The target was subunit 7 of biogenesis of lysosome-related organelles complex 1 from the fungal family Mucoraceae, or possibly one domain of that protein. Its site was a long, mostly helical surface where nonpolar side chains lay among polar and charged ones.

Target sequence: MSETLTEPGFNAVLGPAVLEIDQAISSVQKSQENLGKEIERLVAELELFTDIAEPPKLQPSLEKLVDTKNRLISTNKLLARTSERVERLQHELKRRQNQ

Starting binder, an 87-residue miniprotein: MTFEEVEEQFGLLREIFRAFVRSGGATPEQAKRILELILEILDLEFELFNLTSDDPEEKREAQEALERPKRELREEFERAVAAAAAA

Modelled complex:
């Protein structure tokens, strides 16, 4: 039934590639998280200023910054789902190696 | 993140800085804090672009393209500080 997935050579090739993909996903997720946090800090500083000075020209730009942050959050959710799939594959490959 | 997205974000951040400085209500300390946040965001956007690009030539071109905008923002801040000190 599941003959190709039990071949030692096939698993040996997939293991290193899966690890590299997982590491790359983690790096991107951390970078996107850091970027989102810094954008949030900028928005917070600008919102404090608009409460005091009322520069209405900043509001469209603030909306675009918030949109950028929301897009980063959406991308990170997709990466989190992908990371779960990669982790499941890593666990399956490790289980087969111990056999 | 593509380099086109990095360039678009830089344009947005520069516009924000200019509007903030022109408002006339910002202190030099507020302007410095905003500048530092903008420069950090640009560095993080470039880092994200580098992590998601597999073209070394594109990475080199992007790095060169970002040096001028960062220098211009610092110069705009310095001019704003000088103008405030002269008043």
């Amino acid at each position: 039934m599941s003959e190709t997935l039990t071949e030692p050579g096939f698993n040996a090739v997939l293991g290193p590639a899966v690890l590299e993909i997982d590491q790359a996903i983690s790096s991107v997720q951390k970078s996107q998280e850091n970027l989102g946090k810094e954008i949030e800090r900028l928005v917070a500083e600008l919102e404090l200023f608009t409460d005091i000075a009322e520069p209405p020209k900043l509001q469209p730009s603030l909306e675009k910054l918030v949109d950028t942050k929301n897009r980063l959050i959406s991308t990170n959710k997709l990466l989190a789902r992908t990371s779960e799939r990669v982790e499941r594959l890593q666990h399956e490959l490790k289980r087969r190696q111990n056999q | 993140m593509t380099f086109e997205e990095v360039e678009e974000q830089f344009g947005l951040l520069r516009e924000i800085f200019r509007a903030f400085v022109r408002s006339g209500g910002a202190t030099p300390e507020q302007a410095k804090r905003i500048l530092e946040l903008i420069l950090e965001i640009l560095d993080l956007e470039f880092e994200l672009f580098n992590l998601t690009s597999d073209d070394p030539e594109e990475k080199r071109e992007a790095q060169e393209a970002l040096e001028r905008p960062k220098r211009e923002l610092r110069e705009e801040f310095e001019r704003a500080v000088a103008a405030a000190a002269a008043a």

All structures and outcomes here were computed, and none was measured in an experiment.

At the start, the binder's first helix lay against target L46, F49 and the stretch from S61 to R71, while its second helix ran along the target from S27 to L46. Each round made one or more swaps in the best design so far and was judged against that design.

Round 1 made the swap E5Q in the binder's first helix. It was predicted to reduce affinity. Binder E5 had formed a salt bridge with target R71, whereas glutamine only grazed that arginine. The two side chains are similar in size, so the lost negative charge was the likely cause. E5 stayed.

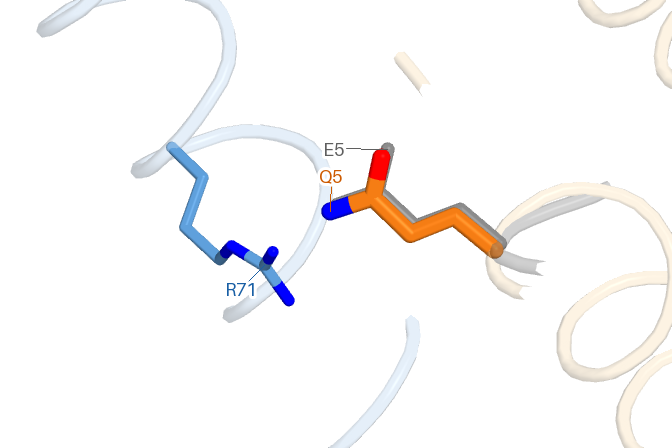
E5Q beside target R71, with the old side chain in gray, the new one in orange and the target in blue. Only one of the repeated predictions is pictured each time, with dashes for its possible hydrogen bonds; the discussion ignores those that don't recur across predictions.

Round 2 placed I38P in the second helix. With this swap included, the binder was expected to fall far short of the best design so far. Binder I38 had rested against target L42, but the variant could not be placed confidently on the target. Proline lacks the backbone hydrogen that a helix needs for bonding, so it probably disturbed the helix as well as the contact. It was dropped.

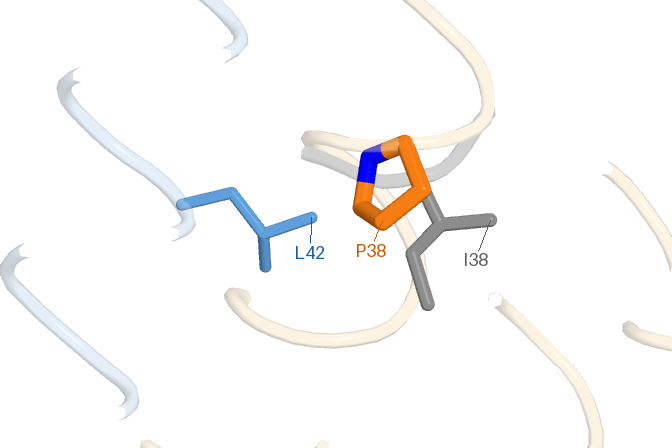
I38P near target L42, with the variant overlaid on the earlier design's pose.

Round 3 combined L12H, Q30S and L48F. Following these swaps, the modelled complex was far less stable, and none was kept. Binder L12 had nestled among target S61, K64 and L65, binder L48 had met target Q32, and binder Q30 had lacked a steady partner. No reliable pose emerged. A polar histidine or a bulky phenylalanine may have fitted poorly where leucine had sat, but their effects could not be separated.

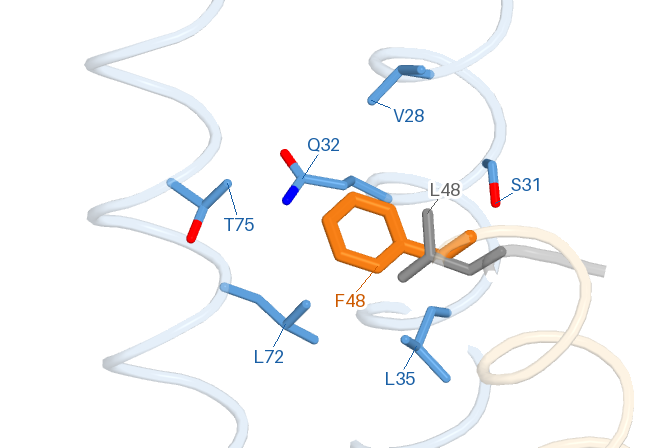
L48F among target V28, S31, Q32, L35, L72 and T75.

Round 4 tried L44M in the second helix. Computed against the best design so far, binding was about level. Leucine had touched target N34, L35 and E38, and methionine retained L35 and E38. A flexible nonpolar chain of similar size apparently did much the same job, and L44 remained.

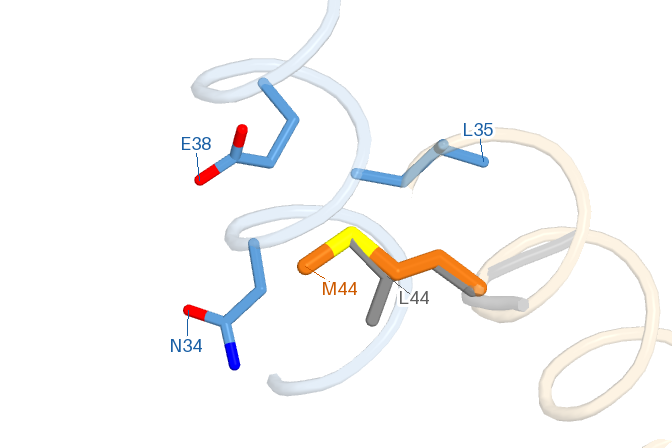
L44M beside target N34, L35 and E38.

Round 5 brought together L12D, S23R and A26L. For this set, binding was expected to fall steeply. Binder S23, in the first helix, and A26, in the following loop, had both leaned on target F49. The variant's placement was uncertain. Putting a charge near target L65 through L12D could have been costly, as could crowding target F49 with larger neighbours. The set was discarded.

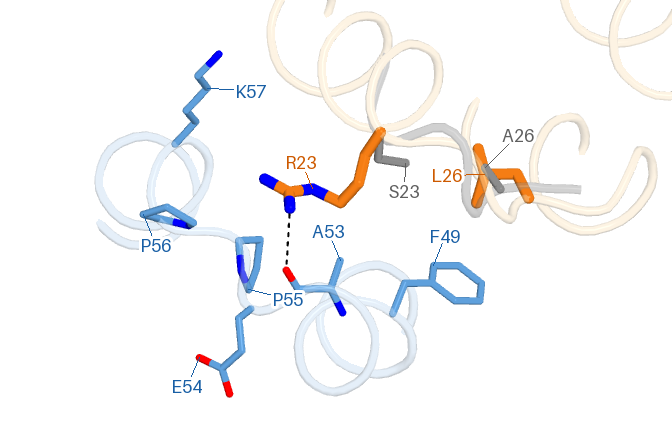
S23R and A26L near target F49 and the stretch from A53 to K57.

Round 6 made the loop swap A26G. The prediction classed it as roughly neutral for affinity. Alanine's methyl group had lain against target F49, which glycine hardly reached. That small contact seemed to contribute little, but removing it brought no advantage, so A26 stayed.

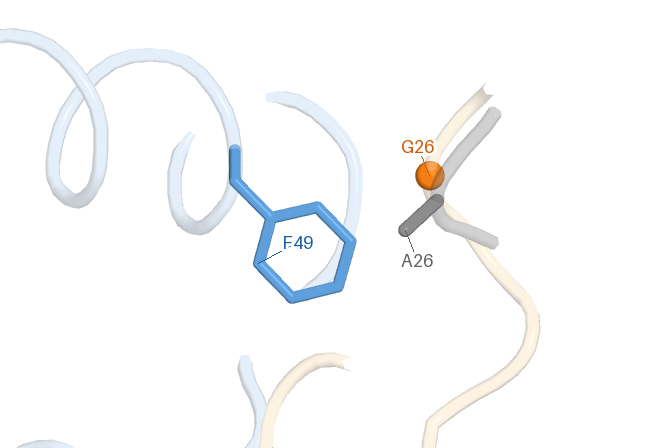
A26G beside target F49.

Round 7 introduced F20V in the first helix. Carrying it, the binder was predicted to outbind the best design so far. Phenylalanine had contacted target L46 and F49, while valine kept only F49. Binder S23 also lost its packing against target F49, and binder I34 its packing against target L42 and E45. These losses did not explain the gain, although the large ring may have been an awkward fit between the helices. F20V was carried forward.

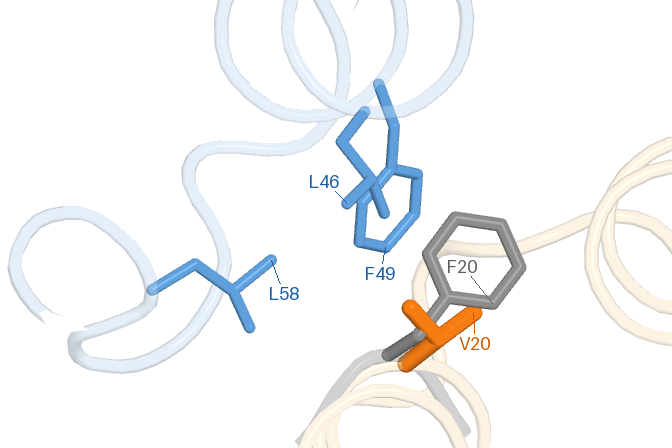
F20V among target L46, F49 and L58.

Round 8 added A19I, R22E and Q30M to that design. Afterward, the modelled complex was about as stable as before. Binder position 19 touched target L58 with either side chain, and position 22 had no lasting partner with either charge. Binder M30 settled against target F49, which glutamine had only brushed, and binder R33 gained packing against target E45. The added contacts brought no clear net benefit, and the swaps were not adopted.

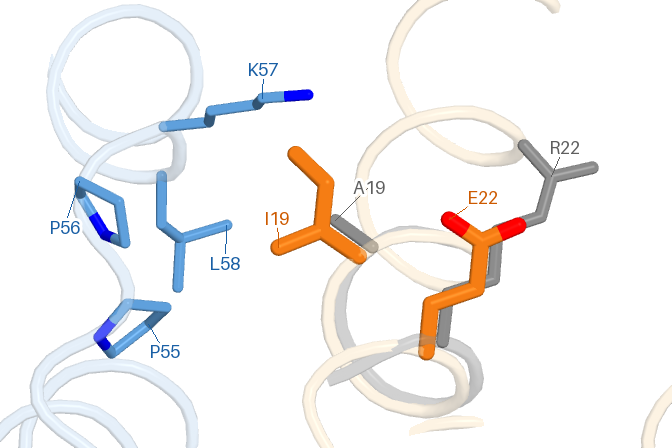
A19I and R22E near target P55, P56, K57 and L58.

Round 9 tested L13Q, I34W and L48V. The computed effect on binding was strongly negative. Binder L13 had lain at the fringe of target L42 and L65, while binder I34 and L48 had met target L46 and Q32, respectively. Without a dependable pose, the cause stayed open: glutamine brought polarity near leucines, tryptophan added bulk, and valine shortened a contacting side chain. All three were set aside.

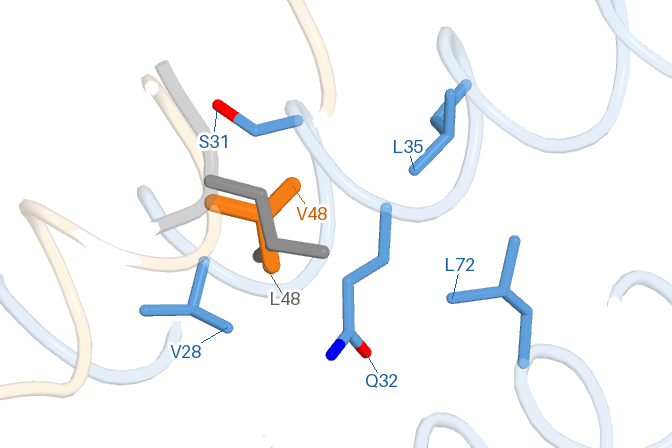
L48V among target V28, S31, Q32, L35 and L72.

Round 10 combined L12R, E40D and L44T. Binding was expected to drop sharply, and the swaps were rejected. Binder E40 had sat close to the like-charged target E38, and binder L44 had covered target N34, L35 and E38. The new contacts could not be established. Both leucines had given way to charged or polar side chains, plausibly a poor match for target L65 and L35, while aspartate preserved the negative charge at binder position 40.

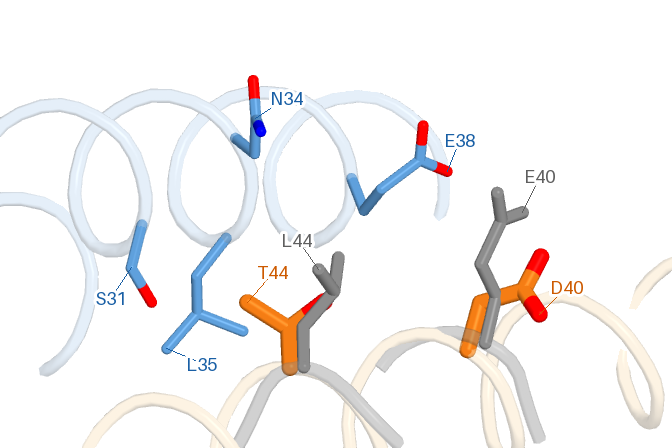
L44T and E40D near target S31, N34, L35 and E38, overlaid on the earlier design's pose.

Round 11 made the swaps S23I, I41W and T52W. Together they were predicted to reduce affinity greatly. Binder I41 had fitted among target L35, E38, I39 and L42, binder T52 had touched target V28, and binder S23 had skimmed target F49 and P55. The variant found no convincing arrangement. Every swap added bulk, and tryptophan at the closely surrounded position 41 was a reasonable but unproven suspect. None was retained.

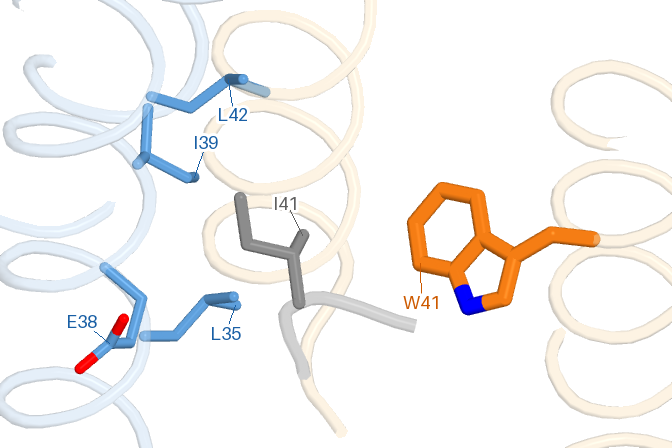
I41W among target L35, E38, I39 and L42, overlaid on the earlier design's pose.

Round 12 tried L13V, S23L and Q30N. With these in place, the binder was expected to trail the best design so far by a wide margin. The original residues had made only glancing contacts, L13 with target L42 and L65, S23 with target F49 and P55, and Q30 with target F49. Those contacts did not account for so large a loss, and the variant gave no trustworthy pose to inspect. It was dropped.

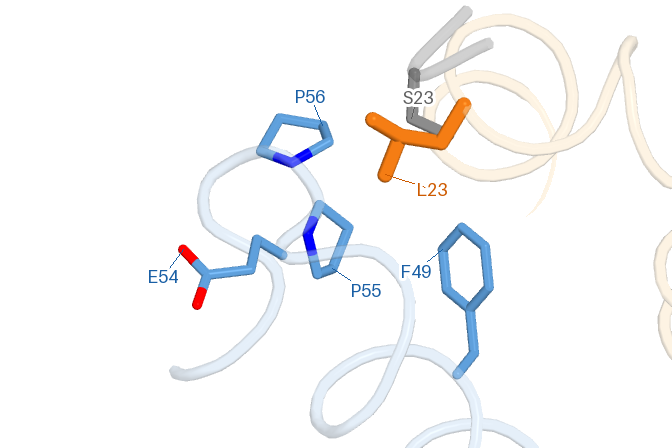
S23L near target F49, E54, P55 and P56, overlaid on the earlier design's pose.

Round 13 placed E36D in the second helix. Following the swap, the complex was predicted to be about equally stable. Neither side chain made steady contact with the target, so shortening the residue while keeping its charge probably left the interface undisturbed. E36 remained.

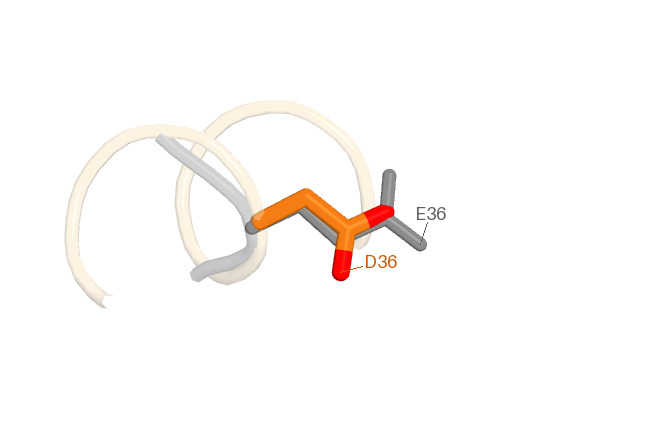
E36D, with no target residue close enough to be drawn.

Round 14 joined L13V, I16S and L44I. Compared with the best design so far, computed binding was much weaker. Binder I16 had bridged target L46, S61 and L65, a largely nonpolar patch that a small, polar serine would struggle to fill. The other swaps moved side-chain branching closer to the backbone, which helices tend to tolerate less well. With the pose unresolved, any of these could have contributed, and none was kept.

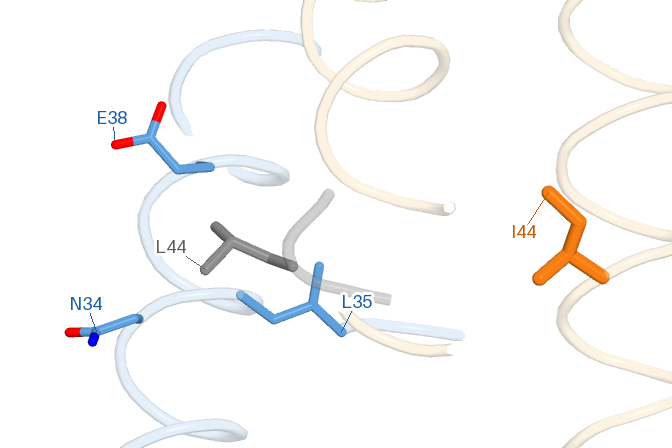
L44I beside target N34, L35 and E38, overlaid on the earlier design's pose.

Round 15 tested E5M, S23A and L51A. For this combination, the prediction was a large fall in binding. The variant had no well-defined placement. E5M removed the charge that had paired with target R71, as in round 1, and L51A cut back a side chain that had lain on target S27 and V28. These losses may have added up, while the share of the lightly contacting binder position 23 was unknown. The swaps were discarded.

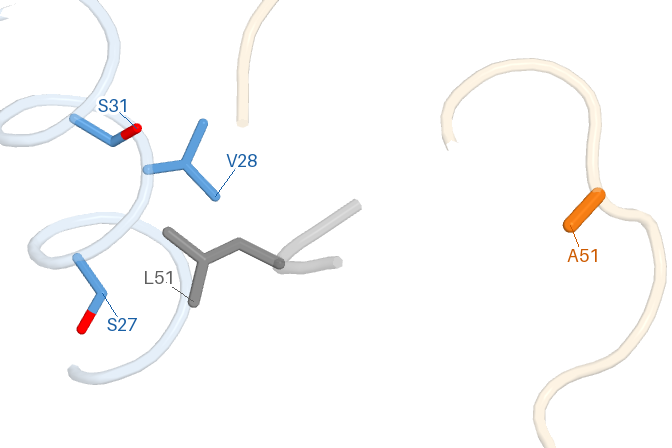
L51A near target S27, V28 and S31, overlaid on the earlier design's pose.

Round 16 introduced V20S, E47P and L51K. The set was predicted to be strongly affinity-reducing. Binder V20 and L51 had offered nonpolar surfaces to target F49 and V28, respectively, and binder E47 had just reached target S31. No pose could be assigned with confidence. Polar replacements at those nonpolar contacts and a proline within the second helix were all plausible causes, and the set was left behind.

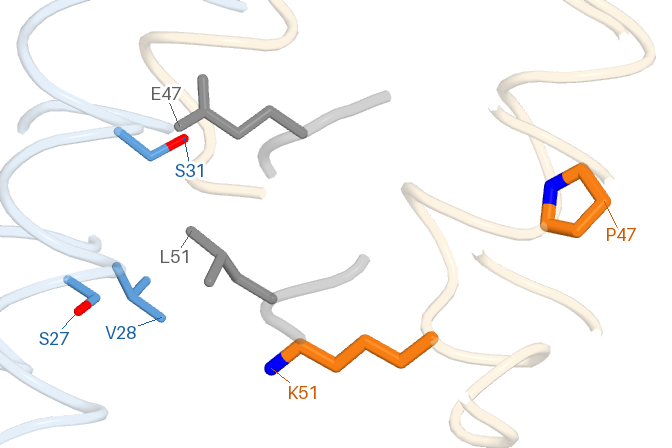
L51K and E47P near target S27, V28 and S31, overlaid on the earlier design's pose.

Round 17 combined V6L, A19I and E40T. With them included, the binder was expected to bind more tightly than the best design so far. Binder position 6 had no steady target contact before or after. Binder I19 kept alanine's contact with target L58 and also reached K57. Binder T40 still lay against target E38, but without placing a negative charge beside it. Reduced repulsion and wider packing could both have helped, though no swap was isolated and A19I had been part of a neutral set in round 8. All three were carried forward.

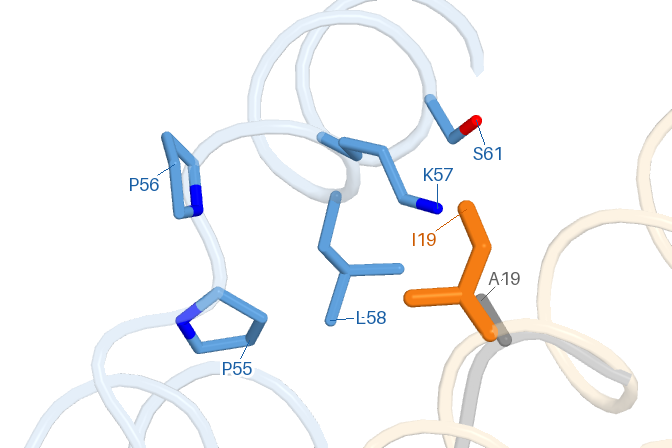
A19I among target P55, P56, K57, L58 and S61.

The best design overall carried V6L, A19I, F20V and E40T. It was predicted to bind far better than the starting design, and its interface was modelled with confidence.

Final sequence: MTFEELEEQFGLLREIFRIVVRSGGATPEQAKRILELILTILDLEFELFNLTSDDPEEKREAQEALERPKRELREEFERAVAAAAAA

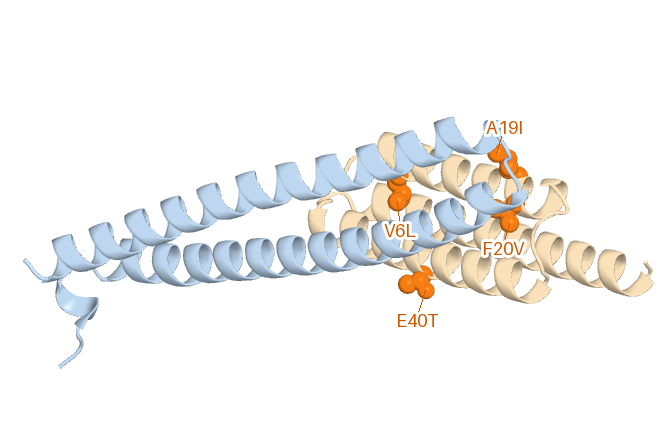
The whole final complex, with the target in pale blue, the binder in pale orange and the side chains changed by V6L, A19I, F20V and E40T as orange spheres.

Taken together, the predictions favored two intact helices presenting mostly medium-sized aliphatic side chains. On the first, binder L12, I16 and I19 covered target L46, K57, L58, S61, K64 and L65, and binder Q9 hydrogen-bonded to target T68. Target F49 was met by binder V20, A26 and Q30, with valine preferred to phenylalanine at position 20. On the second helix, binder I34, L37, I38, I41 and L44 followed the strip formed by target L35, I39, L42 and L46, with methionine tolerated at position 44. Binder L48, L51 and T52 extended the interface to target Q32, V28 and S27.

Around this core, the favored design paired binder R33 with target E45 and set an uncharged threonine beside target E38. Glutamate was preferred to glutamine at binder position 5, although its salt bridge to target R71 was not among the final contacts. The predictions disfavored proline in the second helix. With less certainty, because those swaps came in groups, they also argued against polar or charged residues at binder positions 12, 16 and 44, large aromatic rings at 34, 41 and 48, and giving up the leucine at 13 or 51.